A helical minibinder against an Alcanivorax cupin

The surface our binder covers is mostly beta strand, with a little loop at its edge. It offers a spread of leucine, valine and isoleucine side chains, among aromatic and polar neighbours. It belongs to a Cupin 2 conserved barrel domain-containing protein from Alcanivorax, and the sequence here may be just one domain.

The target: MALNVTGCSTASHAQHKSAHVTSPDQYRVLLENDQVLVLEMVLEPGESDRPHDHRDETVYFQKGGSLRITLPGGDAMDVTVPDGHVMWHKAWSHQVTNTGSEPVMAIIVEEKP

The starting minibinder, 87 residues long: GSSSQRIAFSARMKRLYRAFIKMAEDDPDEAIRAIVAELERFRDERRDEEEYYDEEEYRRDMRQLMEIIIRLVRELQEQEERARRGS

In silico complex, binder last:
């Protein structure tokens, strides 16, 4: 019988998988409270994180570069961001690969509901 | 490149910068709450009618807000690290 042996409710971990939980080698928590989660992301050249979820986020690239962003369903896009670039994105899920030759570093601020 | 951006501090961002820095000295949690409220306001303006807002001004203002947040976070991390090493 393929029963799940966990005592957790069926959806609690599956609803939102934060980047620092799925990809602790690339994301670490700098600050978290009731209002916000602040993460530091570091992707070395050629490095990939794992698929993860973001709440509404503002991203500041301290060190830019070339990234491949893969969406659920498999569509992928290549983007290049300069150092100092800031972007905002509504809540989404993705996987990111550094396709460039330099580290990409960012600070991410996620707004909690 | 051929395009040259003139980045100027908006009056709003200058006031926010000063306010957040002062709040962070007294109550970092209140400063974070105020920053989140400002991020939410910027998000609402962009989401509703993005064509009404200058993309360059938006990006510059958000960069400045993020630098304030980064400074606050670094100060909190340094306080935590000092407490951990102090014995």
């Amino acid at each position: 019988m393929a029963l799940n042996v966990t005592g957790c409710s069926t959806a609690s971990h599956a609803q939102h998988k934060s980047a620092h939980v799925t990809s602790p080698d690339q994301y670490r928590v700098l600050l978290e409270n009731d209002q916000v989660l602040v993460l530091e992301m570091v992707l070395e050249p050629g490095e990939s994180d794992r698929p993860h979820d973001h709440r509404d986020e503002t991203v500041y690239f301290q060190k830019g570069g070339s990234l491949r962003i893969t969406l659920p369903g498999g569509d992928a896009m290549d983007v290049t961001v300069p150092d100092g670039h800031v972007m905002w994105h509504k809540a989404w899920s993705h996987q990111v690969t550094n396709t460039g030759s330099e580290p990409v570093m960012a600070i991410i601020v996620e707004e909690k509901p | 490149g051929s395009s040259s951006q003139r980045i100027a501090f908006s009056a709003r961002m200058k006031r926010l910068y000063r306010a957040f820095i002062k709040m962070a000295e007294d109550d970092p949690d209140e400063a974070i709450r105020a920053i989140v409220a400002e991020l939410e306001r910027f998000r609402d303006e962009r989401r509703d009618e993005e064509e009404y807002y200058d993309e360059e001004e938006y990006r510059r203002d958000m960069r400045q807000l993020m630098e304030i947040i980064i400074r606050l976070v670094r100060e909190l991390q340094e306080q935590e690290e000092r407490a951990r090493r102090g014995s």

The binder lays its second and third helices across this surface. All structures and changes in binding here are predictions, not measurements. Every mutation is in the binder, and each mutant is built on and compared with the baseline, the best design so far.

We begin with Arg59Gln, in helix 3, which is predicted to improve binding greatly. The arginine only grazes the target's His85 and Val86, whereas glutamine hydrogen bonds to the backbone of Val86. A shorter, neutral amide seems well suited to meeting this strand's backbone. This mutant becomes the baseline.

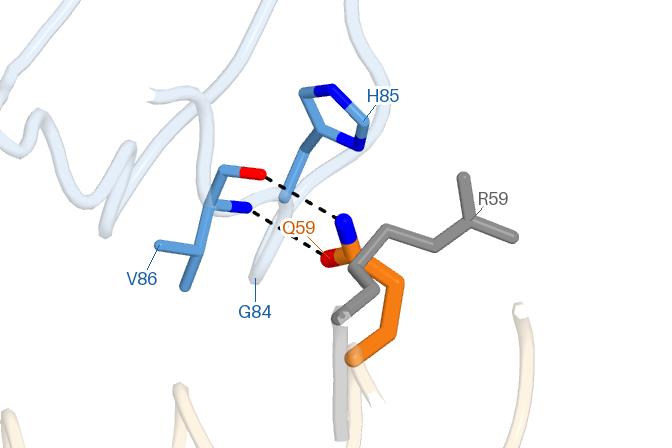
Arg59Gln beside the target's Gly84, His85 and Val86, with the old side chain gray, the new one orange and target residues blue. The close-ups each come from a single predicted structure, whose polar contacts are dashed; some don't hold up in repeat predictions, and the text doesn't count them.

Ile32Val/Arg63Gln/Val73Leu/Arg74Met ranks worse, so we set it aside. Val32 in helix 2 still rests on the target's Leu31 and Val36, and Gln63 in helix 3 on its Tyr60 and Gly84. Leu73 keeps the target's Leu31 but trades Leu30 for Val38, and position 74 makes no steady contact either way. Such modest shifts don't reveal the cause.

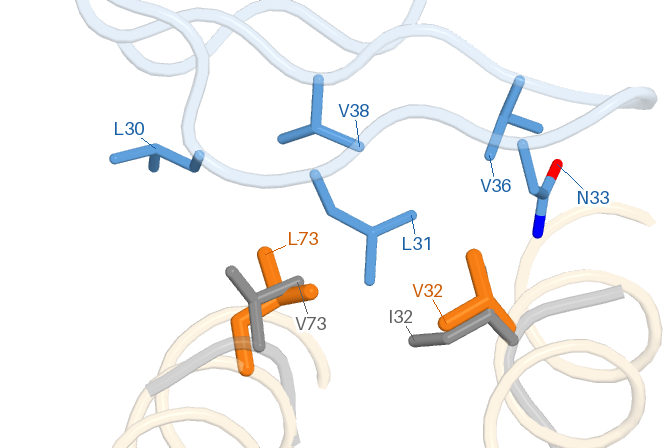
Ile32Val and Val73Leu with the target's Leu30, Leu31, Val36 and Val38.

With Asp29Asn/Glu67Leu, binding is predicted to be severely impaired. Asn29 in helix 2 gains a hydrogen bond to the target's Asn33, and the binder's Leu39 picks up the target's Thr58. But Leu67 in helix 3, though it still lies against the target's Tyr60, cannot hydrogen bond to it as glutamate does. That loss is the likeliest cost, and the baseline stays.

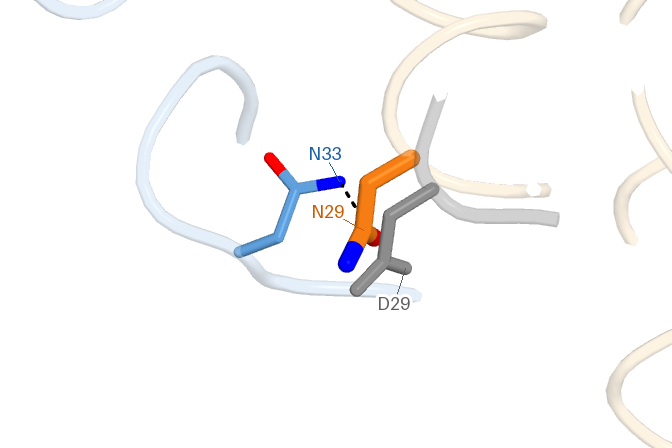
Asp29Asn next to the target's Asn33.

Next, Asp29Phe/Met62Phe/Glu67Asp/Ile70Val ranks far worse. It yields no reliable pose, so we can reason only from the baseline. There, Met62 lies on the target's Val86, Glu67 bonds to its Tyr60, and Ile70 covers its Tyr60 and Ile107. A shorter acid may fall short of the tyrosine, or the new rings may fit poorly, but we cannot separate these effects.

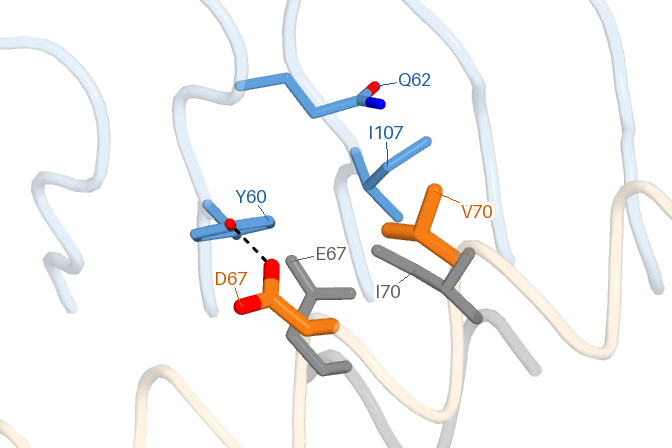
Ile70Val and Glu67Asp near the target's Tyr60, Gln62 and Ile107.

Arg43Ala/Gln59Leu is predicted to impair binding heavily, and its placement on the target is uncertain. In the baseline, Arg43 in helix 2 leans on the target's Trp88 and forms a salt bridge with its Glu111. Alanine is too small for the first job and uncharged for the second, while leucine cannot make Gln59's hydrogen bond. Either loss could matter.

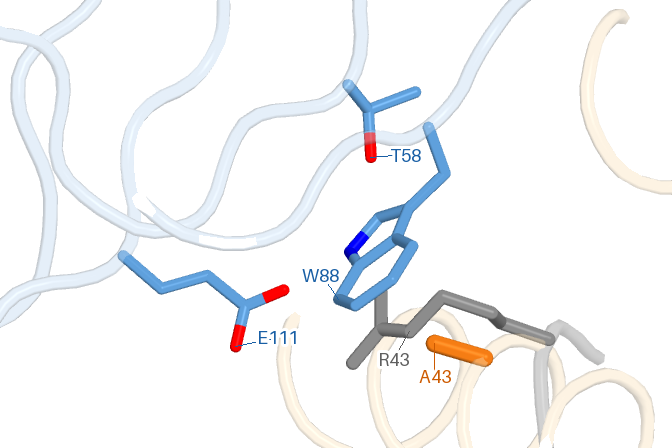
Arg43Ala with the target's Thr58, Trp88 and Glu111.

Ile69Thr/Leu76Gln, both in helix 3, ranks about the same. Thr69 all but lets go of the target's Val109, while Gln76 settles against its Leu31, which leucine only brushes. The binder's Asp29 and Leu39 also gain contact with the target's Asn33 and Thr58, respectively. Gains and losses may cancel, and we keep the baseline.

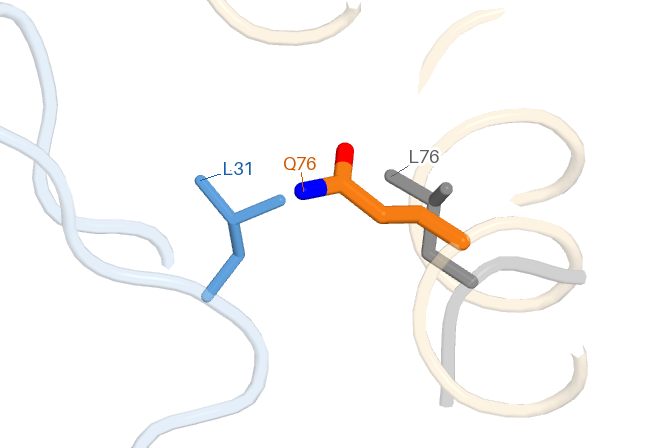
Leu76Gln beside the target's Leu31.

For Glu40Tyr/Arg63Tyr, the ranking is worse. Replacing the binder's Glu40, in helix 2, removes a negative charge close to the target's Glu111, and both tyrosines keep their predecessors' packing partners. However, Glu111 loses its salt bridge to the binder's Arg43 and its contact with the binder's Val36. That disturbance may outweigh the relief of repulsion.

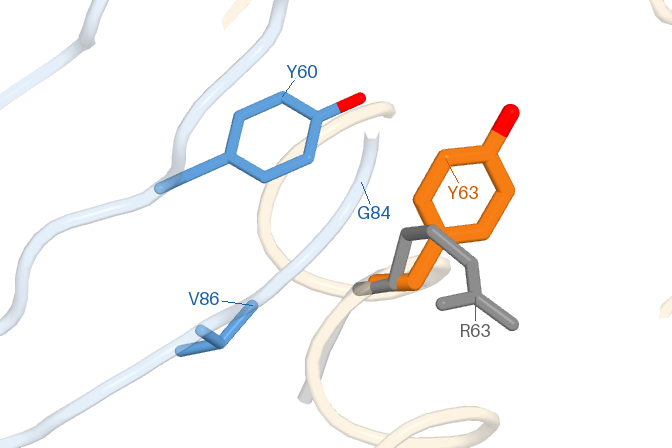
Arg63Tyr with the target's Tyr60, Gly84 and Val86.

Arg43Tyr/Gln59Glu ranks far below the baseline, and no dependable complex emerges. Tyrosine cannot pair by charge with the target's Glu111. Glutamate has glutamine's shape but lacks its hydrogen bond donor, which could matter at the backbone of the target's Val86.

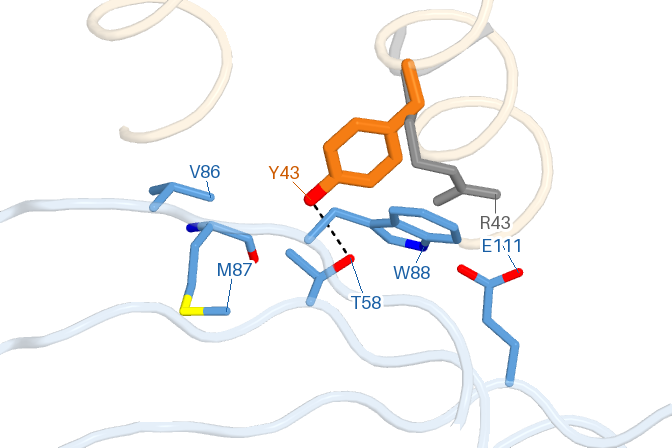
Arg43Tyr near the target's Thr58, Trp88 and Glu111.

Val36Ile/Gln59Glu is also predicted to impair binding sharply, again without a trustworthy pose. Arg43 is intact this time, so the shared Glu59 comes under suspicion. Still, the binder's Val36, in helix 2, sits against the target's Glu111, and a larger isoleucine might crowd that spot.

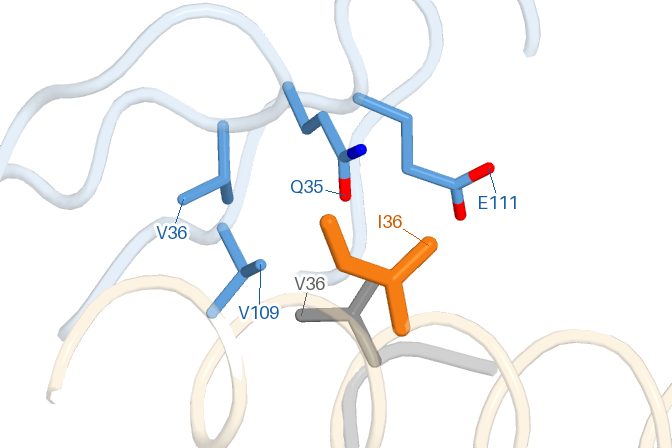
Val36Ile among the target's Gln35, Val36, Val109 and Glu111.

Lys22Glu/Asp29Ile/Arg74Tyr/Glu81Ala is predicted to improve binding. Unlike the arginine, Tyr74 in helix 3 engages the target, laying its ring on Leu30 and hydrogen bonding to the target's Glu40. Ile29 reaches the target's Leu31, and the binder's Leu39 meets its Thr58. Positions 22 and 81 have no steady contact before or after. Tyrosine, offering both a nonpolar face and a hydroxyl, is a plausible contributor, though it isn't tested alone. All four mutations enter the baseline.

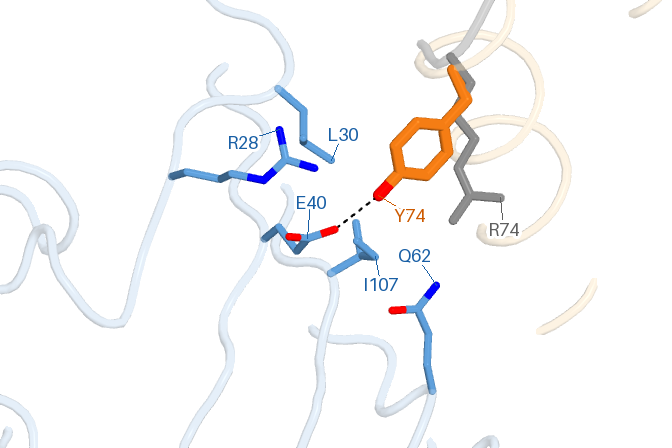
Arg74Tyr with the target's Arg28, Leu30, Glu40 and Ile107.

Ile32Val/Arg33Gln/Met62Arg/Glu67Arg ranks much worse and cannot be placed with confidence. It shortens the residues touching the target's Leu31 and Gln35, puts a charge where methionine meets its Val86, and reverses the charge facing its Tyr60. Arginine is a poor stand-in for a hydrogen bond acceptor, which may be part of the trouble.

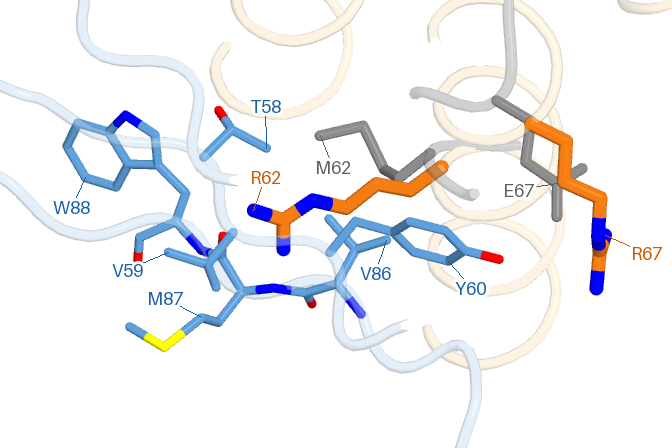
Met62Arg and Glu67Arg, laid onto the earlier design's pose, near the target's Thr58, Tyr60, Val86 and Trp88.

Glu67Gln/Glu75Ala leaves predicted binding essentially unchanged. Gln67 preserves the hydrogen bond to the target's Tyr60, position 75 has no steady contact, and Ile29 slips off the target's Leu31. Compared with leucine, aspartate and arginine, this suggests that position 67 needs an acceptor of the right reach more than a charge. The baseline stands.

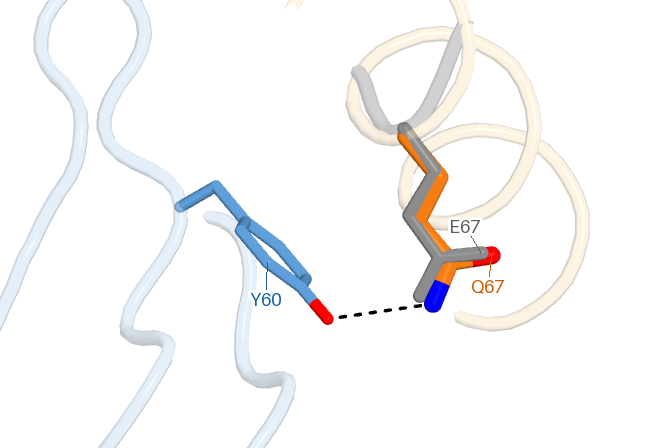
Glu67Gln beside the target's Tyr60.

Arg43Asn/Met62Ser/Arg63Leu/Tyr74Phe is predicted to impair binding badly, leaving no credible pose. Shorter side chains replace those resting on the target's Trp88, Val86 and Tyr60, and phenylalanine lacks the hydroxyl that bonds to the target's Glu40. The combined loss may simply be too much.

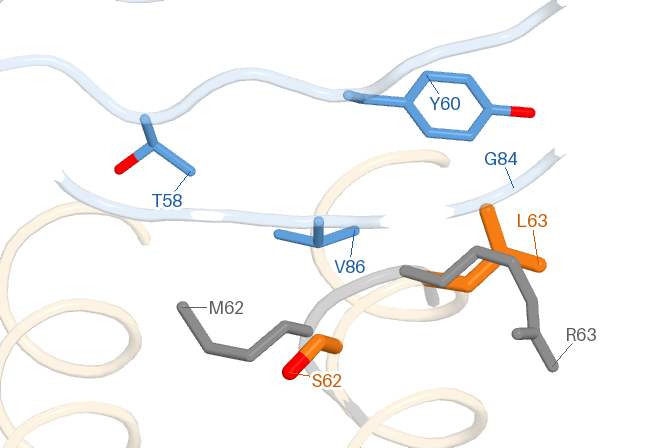
Arg63Leu and Met62Ser with the target's Thr58, Tyr60, Gly84 and Val86.

With Arg43Leu/Met66Tyr, the design ranks far worse, and its binding mode is unresolved. The baseline's Met66, in helix 3, nestles among the target's Thr58, Tyr60 and Val109, where a rigid ring might not fit. But Arg43's contact with the target's Trp88 is altered too, so tyrosine cannot be blamed alone.

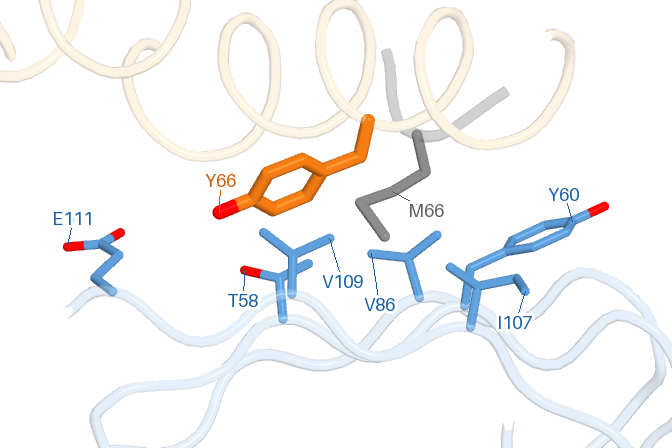
Met66Tyr surrounded by the target's Thr58, Tyr60, Val86, Ile107 and Val109.

Val36Tyr/Glu67Val/Ile70Lys/Tyr74Ile likewise ranks far worse, with no convincing arrangement on the target. It removes the groups that bond to the target's Tyr60 and Glu40, adds bulk beside its Glu111, and brings a charge to its nonpolar Ile107. Any of these could contribute.

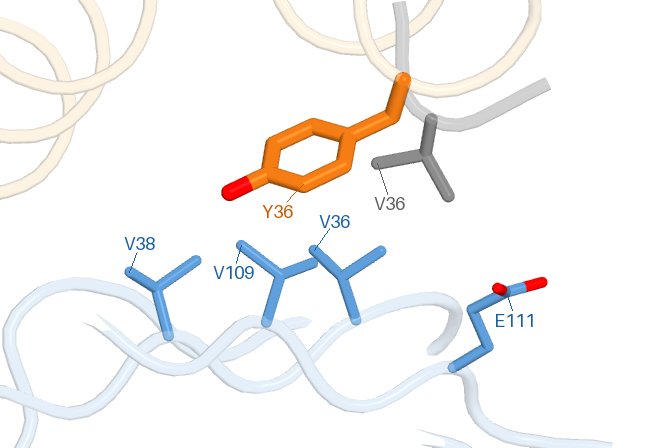
Val36Tyr, laid onto the earlier design's pose, near the target's Val36, Val38, Val109 and Glu111.

The single mutation Glu55Tyr, in helix 3, is predicted to impair binding. Glutamate makes no steady target contact, and tyrosine only skims the target's His85, while the binder's Ile29 loses the target's Leu31. These small changes don't clearly explain the result, and we leave the mutation behind.

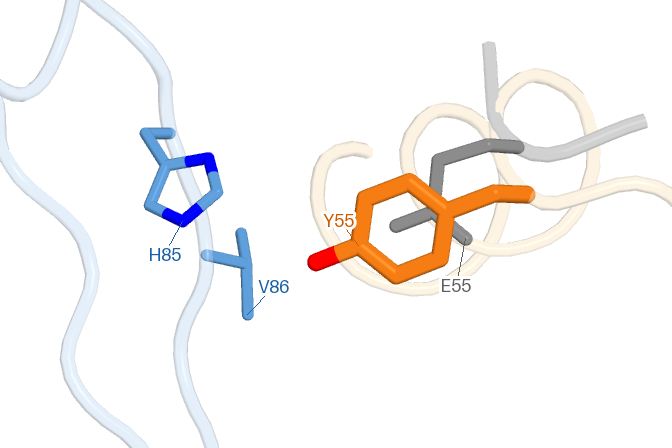
Glu55Tyr near the target's His85 and Val86.

Asp54Ser/Ile70Thr ranks better. Position 54, in a loop, has no steady target contact before or after. The smaller Thr70 keeps the target's Ile107 but gives up its Tyr60. Meanwhile the binder's Tyr74 reaches Ile107 and its Val36 reaches the target's Val109, although Ile29 leaves the target's Leu31 and Gln59 packs less against its Val86. The helices may be settling differently, but neither mutation can claim the credit. Both are kept.

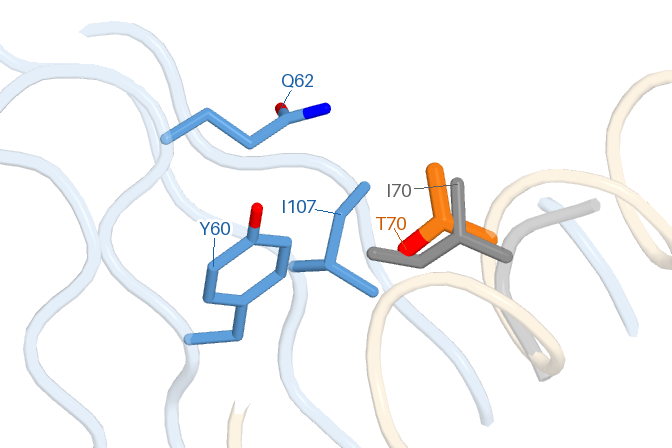
Ile70Thr with the target's Tyr60, Gln62 and Ile107.

That mutant is the best overall, and it ranks far better than the starting design, with a confidently predicted interface. It carries Lys22Glu/Asp29Ile/Asp54Ser/Arg59Gln/Ile70Thr/Arg74Tyr/Glu81Ala.

Its sequence: GSSSQRIAFSARMKRLYRAFIEMAEDDPIEAIRAIVAELERFRDERRDEEEYYSEEEYQRDMRQLMEIITRLVYELQEQEARARRGS

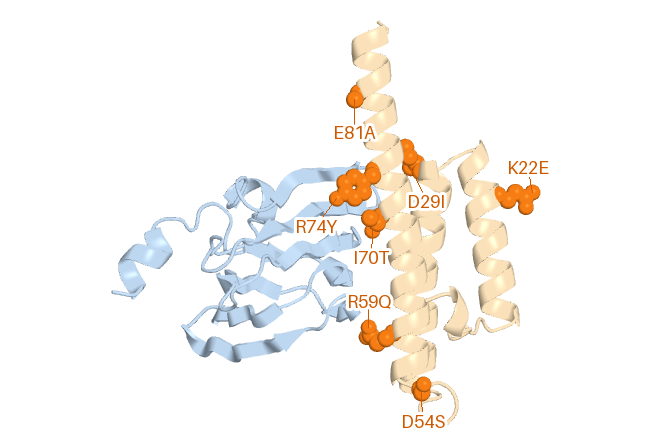
The whole final complex, with the target pale blue, the binder pale orange and side chains that differ from the start as orange spheres.

So what does this target want? The predictions favor a largely nonpolar contact surface with well-placed hydrogen bonds. The clearest preference is glutamine at binder position 59, for the backbone of the target's Val86. They also favor glutamate or glutamine at 67 for the target's Tyr60, and tyrosine at 74 for its Leu30, Ile107 and Glu40. The binder's Gln77 adds bonds to the target's Arg28 and Leu30 backbone.

For packing, the favored design has flexible methionines at 62 and 66 over the target's Val86 and its neighbours, with compact side chains at 32, 36, 39, 69, 70 and 73, where threonine serves at 70. Long arginines at 43 and 63 lie on the target's Trp88 and Tyr60, respectively.

The predictions discourage replacing Gln59 or Arg43, losing the hydrogen bond at 67, adding bulk at 36, 62 or 66, and putting tyrosine at 55. Apart from the last, those warnings come from combined mutations, so they are less certain for any one position.